# Mutating a minibinder against a MafI family immunity protein

The binder covers a mostly helical surface of a MafI family immunity protein, where nonpolar side chains lie among polar and charged ones, many of them acidic. It is an 85-residue minibinder that meets this surface with helices 1 and 4.

Target: MYWTEDRRRFQRLVEALSGRADAQAEAEIGAPLDPRLADSVVDVMAGEEQLGLDTLCVNVLDYRVRLTGEEYAAITDLAGRWDLDVRVIDGLKELVISDDASE

Starting binder: SKVVRDFLSFFQLLDKLMGGKNELVSLVIDFLEAFVEGKDAKPHAEKAKKALAAARAQSEKYSKTEQREIVVMQEMVDEVEEMQQ

A model of the two together, with the target as the first chain:
Amino acid sequence: MYWTEDRRRFQRLVEALSGRADAQAEAEIGAPLDPRLADSVVDVMAGEEQLGLDTLCVNVLDYRVRLTGEEYAAITDLAGRWDLDVRVIDGLKELVISDDASE
Amino acid sequence: SKVVRDFLSFFQLLDKLMGGKNELVSLVIDFLEAFVEGKDAKPHAEKAKKALAAARAQSEKYSKTEQREIVVMQEMVDEVEEMQQ
């Protein structure tokens, strides 16, 4: 199986999110984020791109992982390419680090 | 060998995310490193394949997610071995 640019982008996204769980969220859940990120990476490589990305989004929400605008854009773009429901993505907007200081 | 380096990068990420606690991932990394370094990879491949086959034979002891991980690892090891032929 050839590596696609989309799968490489997903891998880089996961690498960027590794270790960035909110400490309180992680304590409340009682389980670390990183092993759950591993599940997403395996799912994508196994051909389950929608499942892997959906699971990533759920864990970003649950662990309150702050996202850069670039990271949110990557999630949105991959969701379009892998036909994931945009309503899942809309829930992540509150975690995006704002570049607009007027808010 | 670029493809094999991509596989190595992938398994190194999995190893990091799993805290280095997955022995199957570690064995796959040993195989891929030997391959990339131009060393004799055959003993490492046999060790990884044997461990993966043993894990598949005991699949009921693993979660569905873990079973999928084992299959993915087996498929990638087989693909890399085919590149040697």

All structures and outcomes here are computed predictions, untested by experiment. Each step makes one mutation in the parent sequence, meaning the best binder so far, and only an improvement is carried forward.

## Isoleucine in place of Val3

Does a slightly larger side chain matter early in helix 1?

Result: Predicted binding is unchanged. Both residues only graze target Trp3, and valine stays.

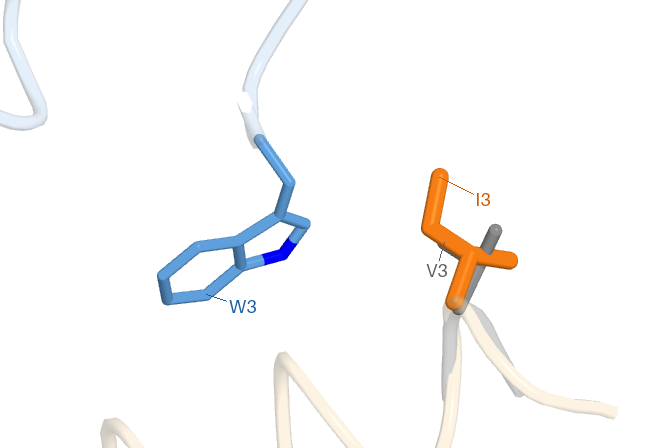
Isoleucine (orange) in place of Val3 (gray), with target Trp3 (blue). The close-ups each come from a single predicted structure, whose polar contacts are dashed; the description keeps to bonds found in a majority of the models.

## Glutamate in place of Ser9

What happens when this small polar residue on helix 1 becomes a longer, acidic one?

Result: The designs are level by the score. Serine's hydrogen bond to target Gln11 gives way to a glancing contact, suggesting that the bond is dispensable.

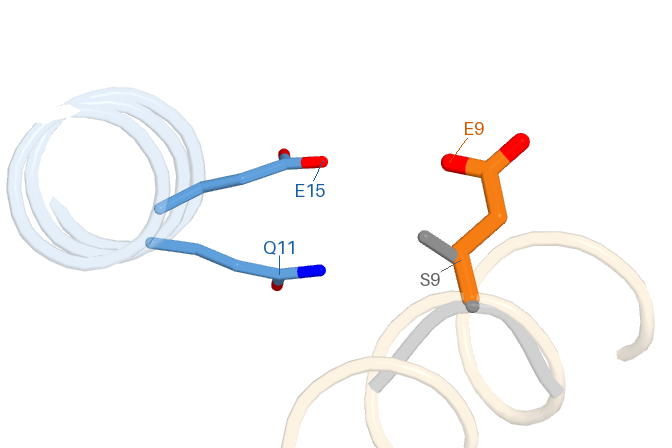
Glutamate in place of Ser9, with target Gln11 and Glu15.

## Glutamine in place of Leu17

How does a polar amide fare farther along helix 1?

Result: Predicted binding is greatly reduced. Leucine nestles among target Val14, Asp34, Leu37 and Ala38, whereas the variant cannot be placed reliably. This largely nonpolar patch probably offers an amide too little in return for shedding water.

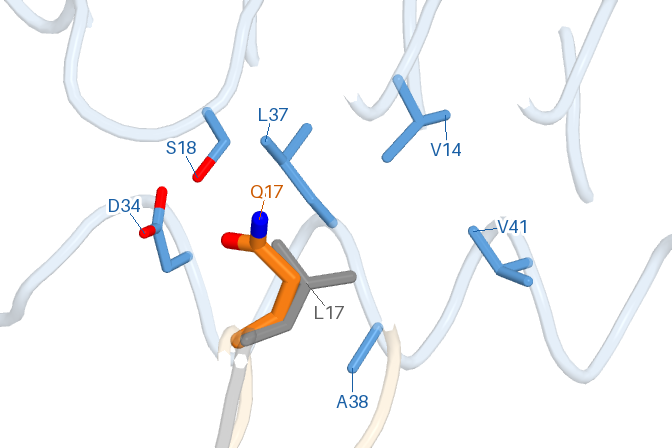
Glutamine in place of Leu17, overlaid on the parent's pose, with target Val14, Asp34, Leu37 and Ala38.

## Isoleucine in place of Met76

What does a branched side chain do here on helix 4?

Result: It leaves predicted binding unchanged. Either nonpolar residue rests against target Met45.

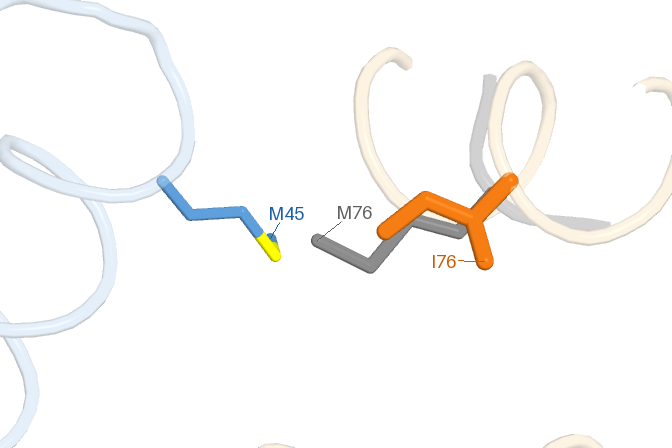
Isoleucine in place of Met76, with target Met45.

## Lysine in place of Arg68

Does it matter which positive residue helix 4 presents?

Result: Lysine is superior by the score and enters the parent sequence. Arginine forms a salt bridge with target Asp43 and touches Ala46. Lysine keeps both, meets target Val42 and adds a salt bridge to Glu48. Its compact charged tip may fit better between the acids.

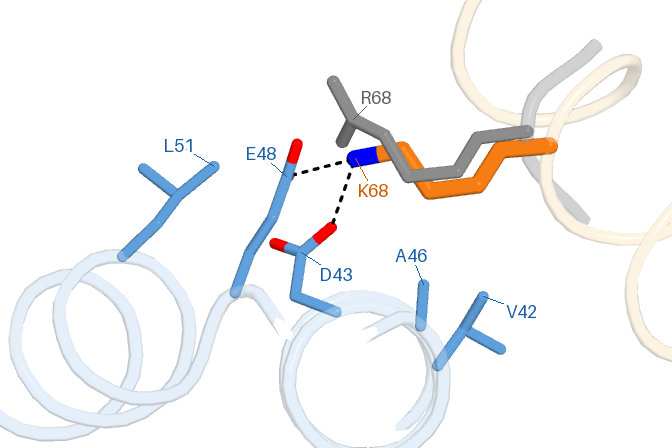
Lysine in place of Arg68, with target Val42, Asp43, Ala46 and Glu48.

## Tryptophan in place of Leu13

What follows from putting a large aromatic group midway along helix 1?

Result: Predicted binding is reduced, so leucine stays. Leucine contacts target Gln11, Glu15 and Val41; tryptophan instead reaches Val14, Asp34, Leu37 and Ala38 and hydrogen-bonds to Ser18. The binder shifts, gaining some contacts elsewhere, but its Leu14 loses target Ala38, Val41 and Val42. That lost packing may outweigh the gains.

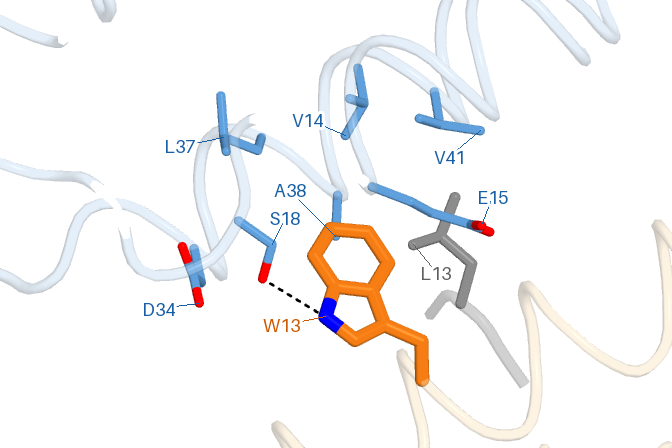
Tryptophan in place of Leu13, with target Val14, Glu15, Ser18, Leu37 and Val41.

## Histidine in place of Phe10

How does a smaller, more polar ring behave on helix 1?

Result: By the score, neither design is superior. Histidine retains phenylalanine's contacts with target Trp3, Val41 and Met45, and hydrogen-bonds to Gln11, which phenylalanine simply touches. The bond may only repay the cost of burying a polar ring.

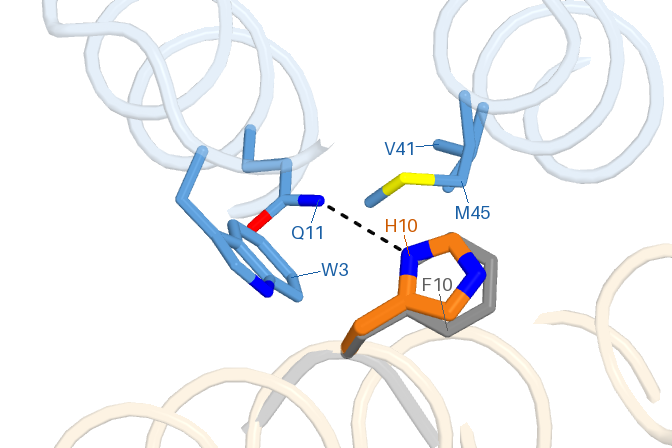
Histidine in place of Phe10, with target Trp3, Gln11, Val41 and Met45.

## Phenylalanine in place of Leu17

What if this position stays nonpolar but becomes aromatic?

Result: The variant is far inferior by the score. The ring keeps leucine's partners and adds target Ser18, but binder Met18 loses target Ala38, and binder Lys68 loses target Ala46. Its bulk may disturb the fit, though these modest changes hardly explain so large a drop.

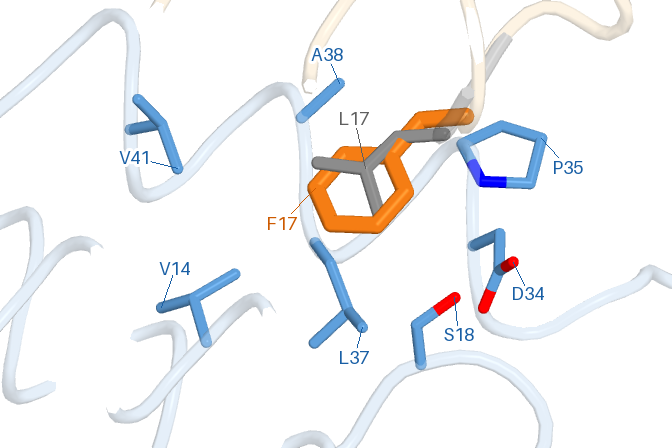
Phenylalanine in place of Leu17, with target Val14, Ser18, Asp34, Leu37 and Ala38.

## Arginine in place of Met76

What does a positive charge do at this helix 4 site?

Result: Predicted binding is unchanged. In the current parent sequence, methionine lies against target Tyr2 and Met45. Arginine instead hydrogen-bonds to the Met45 backbone, apparently an even trade.

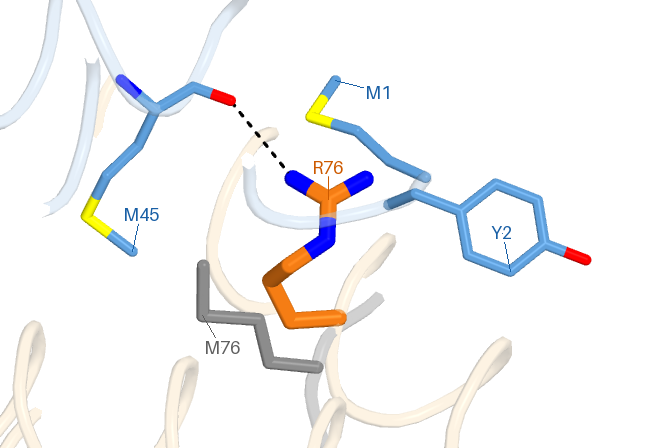
Arginine in place of Met76, with target Met1, Tyr2 and Met45.

## Leucine in place of Glu69

How does the design respond when an acid on helix 4 turns nonpolar?

Result: Predicted binding is improved, and the mutation is carried forward. Glutamate touches target Val42 but sits near the like charge of Asp39. Leucine keeps the Val42 contact, which binder Thr65 now shares. Relief of repulsion and a better nonpolar match probably both contribute.

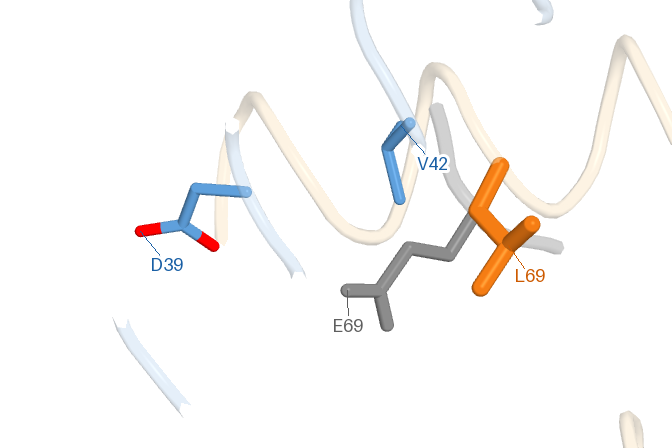
Leucine in place of Glu69, with target Asp39 and Val42.

## Tyrosine in place of Leu17

What about a ring that carries a hydroxyl?

Result: This design is inferior by the score, and by a wide margin. Tyrosine keeps leucine's partners and hydrogen-bonds to target Ser18, while binder Leu13 loses target Gln11 and Val14. As with phenylalanine, the ring may unsettle neighboring packing.

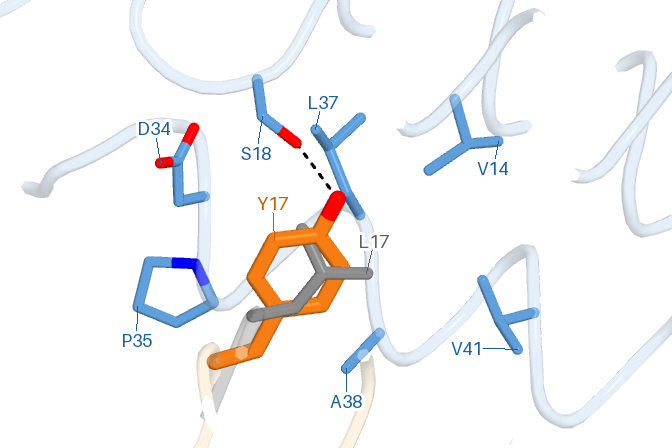
Tyrosine in place of Leu17, with target Val14, Ser18, Asp34, Leu37 and Ala38.

## Glutamate in place of Asp6

Does the length of this helix 1 acid matter?

Result: The step leaves predicted binding unchanged. Both acids form a salt bridge with target Arg8, and glutamate's added packing against it brings no evident benefit.

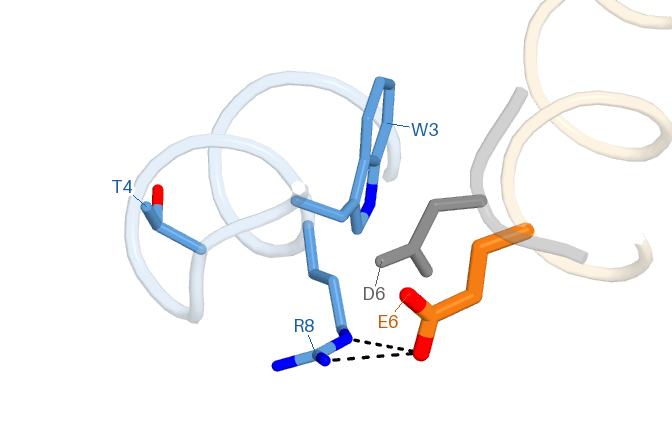
Glutamate in place of Asp6, with target Trp3, Thr4 and Arg8.

## Glycine in place of Leu17

What happens with no side chain here at all?

Result: Predicted binding is sharply reduced. No dependable placement of the binder emerges. Glycine cannot fill leucine's space among target Val14, Asp34, Leu37 and Ala38, and its flexibility may also weaken the helix.

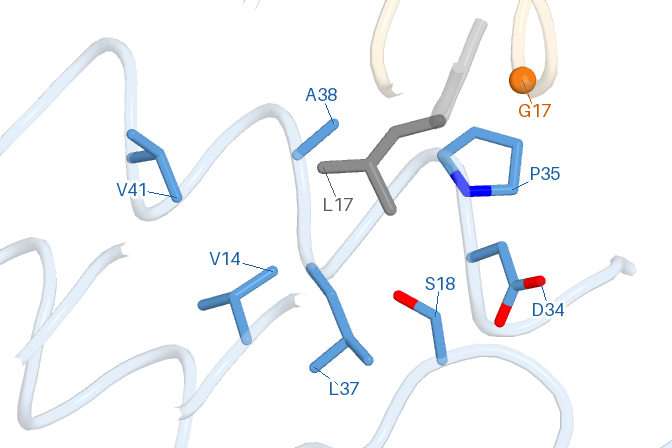
Glycine in place of Leu17, overlaid on the parent's pose, with target Val14, Asp34, Leu37 and Ala38.

## Glutamate in place of Lys2

What comes of reversing a charge at the start of helix 1?

Result: Variant and parent sequence are comparable by the score. Lysine sits near the positive target Arg8, and glutamate turns that repulsion into a salt bridge. The contacts do not explain why no gain follows.

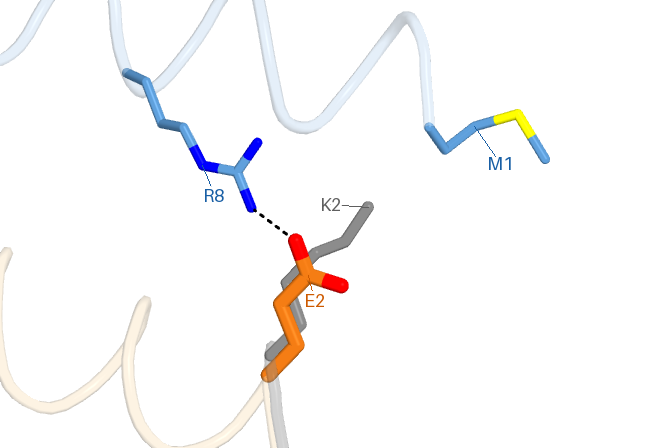
Glutamate in place of Lys2, with target Met1 and Arg8.

## Proline in place of Asp6

How does a rigid, uncharged residue fare early in helix 1?

Result: Predicted binding is unchanged. The salt bridge to target Arg8 disappears and proline leans on target Trp3. Binder Lys2 also no longer sits near that arginine, which may offset the loss.

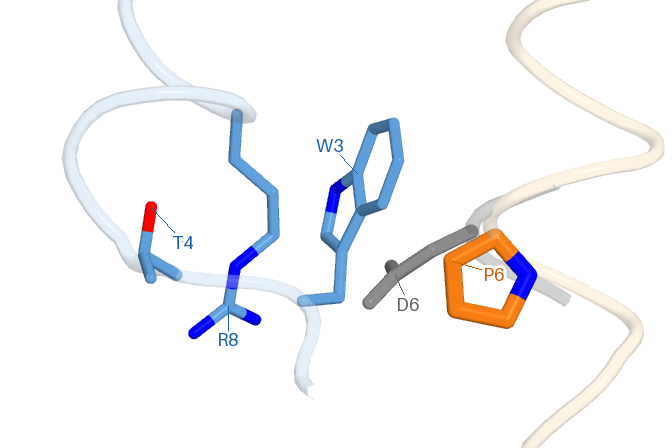
Proline in place of Asp6, with target Trp3, Thr4 and Arg8.

## Valine in place of Phe10

What if this ring gives way to a small, branched side chain?

Result: Valine is superior by the score and joins the parent sequence. Phenylalanine at this stage contacts target Arg7, Gln11, Val41 and Met45; valine contacts Trp3, Gln11 and Met45. Since histidine makes no difference, a compact nonpolar group may settle here more easily than either ring.

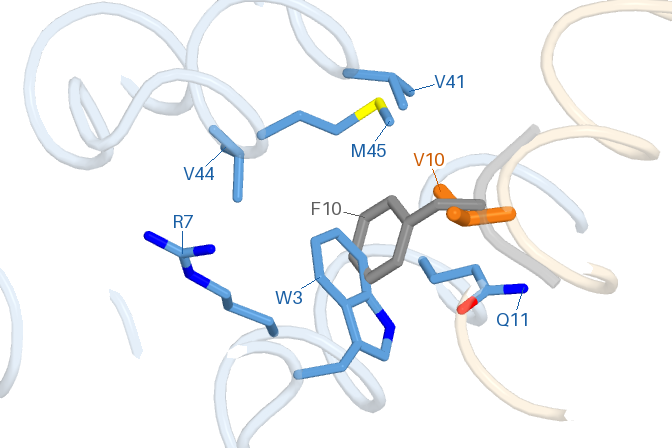
Valine in place of Phe10, with target Trp3, Arg7, Gln11, Val41 and Met45.

## Methionine in place of Leu13

How does a flexible, unbranched chain compare with leucine here?

Result: Predicted binding is unchanged, so leucine remains. Methionine keeps leucine's current contacts with target Val14 and Glu15 and adds Gln11 and Val41. Touching more of the target does not by itself make a design superior.

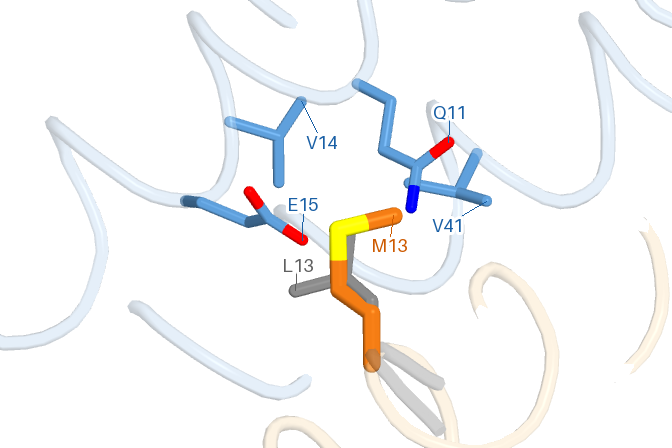
Methionine in place of Leu13, with target Gln11, Val14, Glu15 and Val41.

## The final design and what the target asks of it

The best design carries lysine in place of Arg68, leucine in place of Glu69 and valine in place of Phe10. It is far superior to the start by the score, and its interface is predicted with confidence.

Final binder: SKVVRDFLSVFQLLDKLMGGKNELVSLVIDFLEAFVEGKDAKPHAEKAKKALAAARAQSEKYSKTEQKLIVVMQEMVDEVEEMQQ

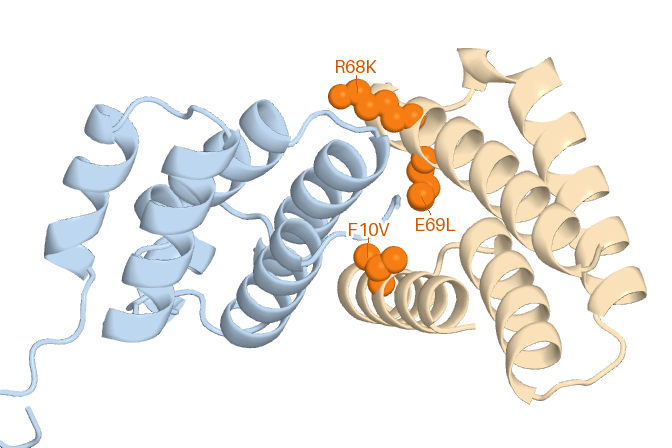
The final complex, with the target pale blue, the binder pale orange and the side chains that differ from the start as orange spheres.

On binder helix 1, the predictions favor aliphatic side chains of moderate size. Leu17, against target Asp34, Leu37 and Ala38, is the most sensitive position tested. Position 13 accepts leucine or methionine, and position 10 prefers valine to the rings tried. Binder Leu14, though never mutated, lies against target Ala38, Val41, Val42 and Met45.

On helix 4, they favor lysine at 68, pairing with target Asp43 and Glu48, and leucine at 69, over target Val42. Binder positions 2, 3, 6, 9 and 76 tolerate the mutations tried, and a new salt bridge or hydrogen bond is no guarantee of a gain. The predictions argue against glutamine, glycine or an aromatic ring at 17, tryptophan at 13, and an acid at 69 beside target Asp39.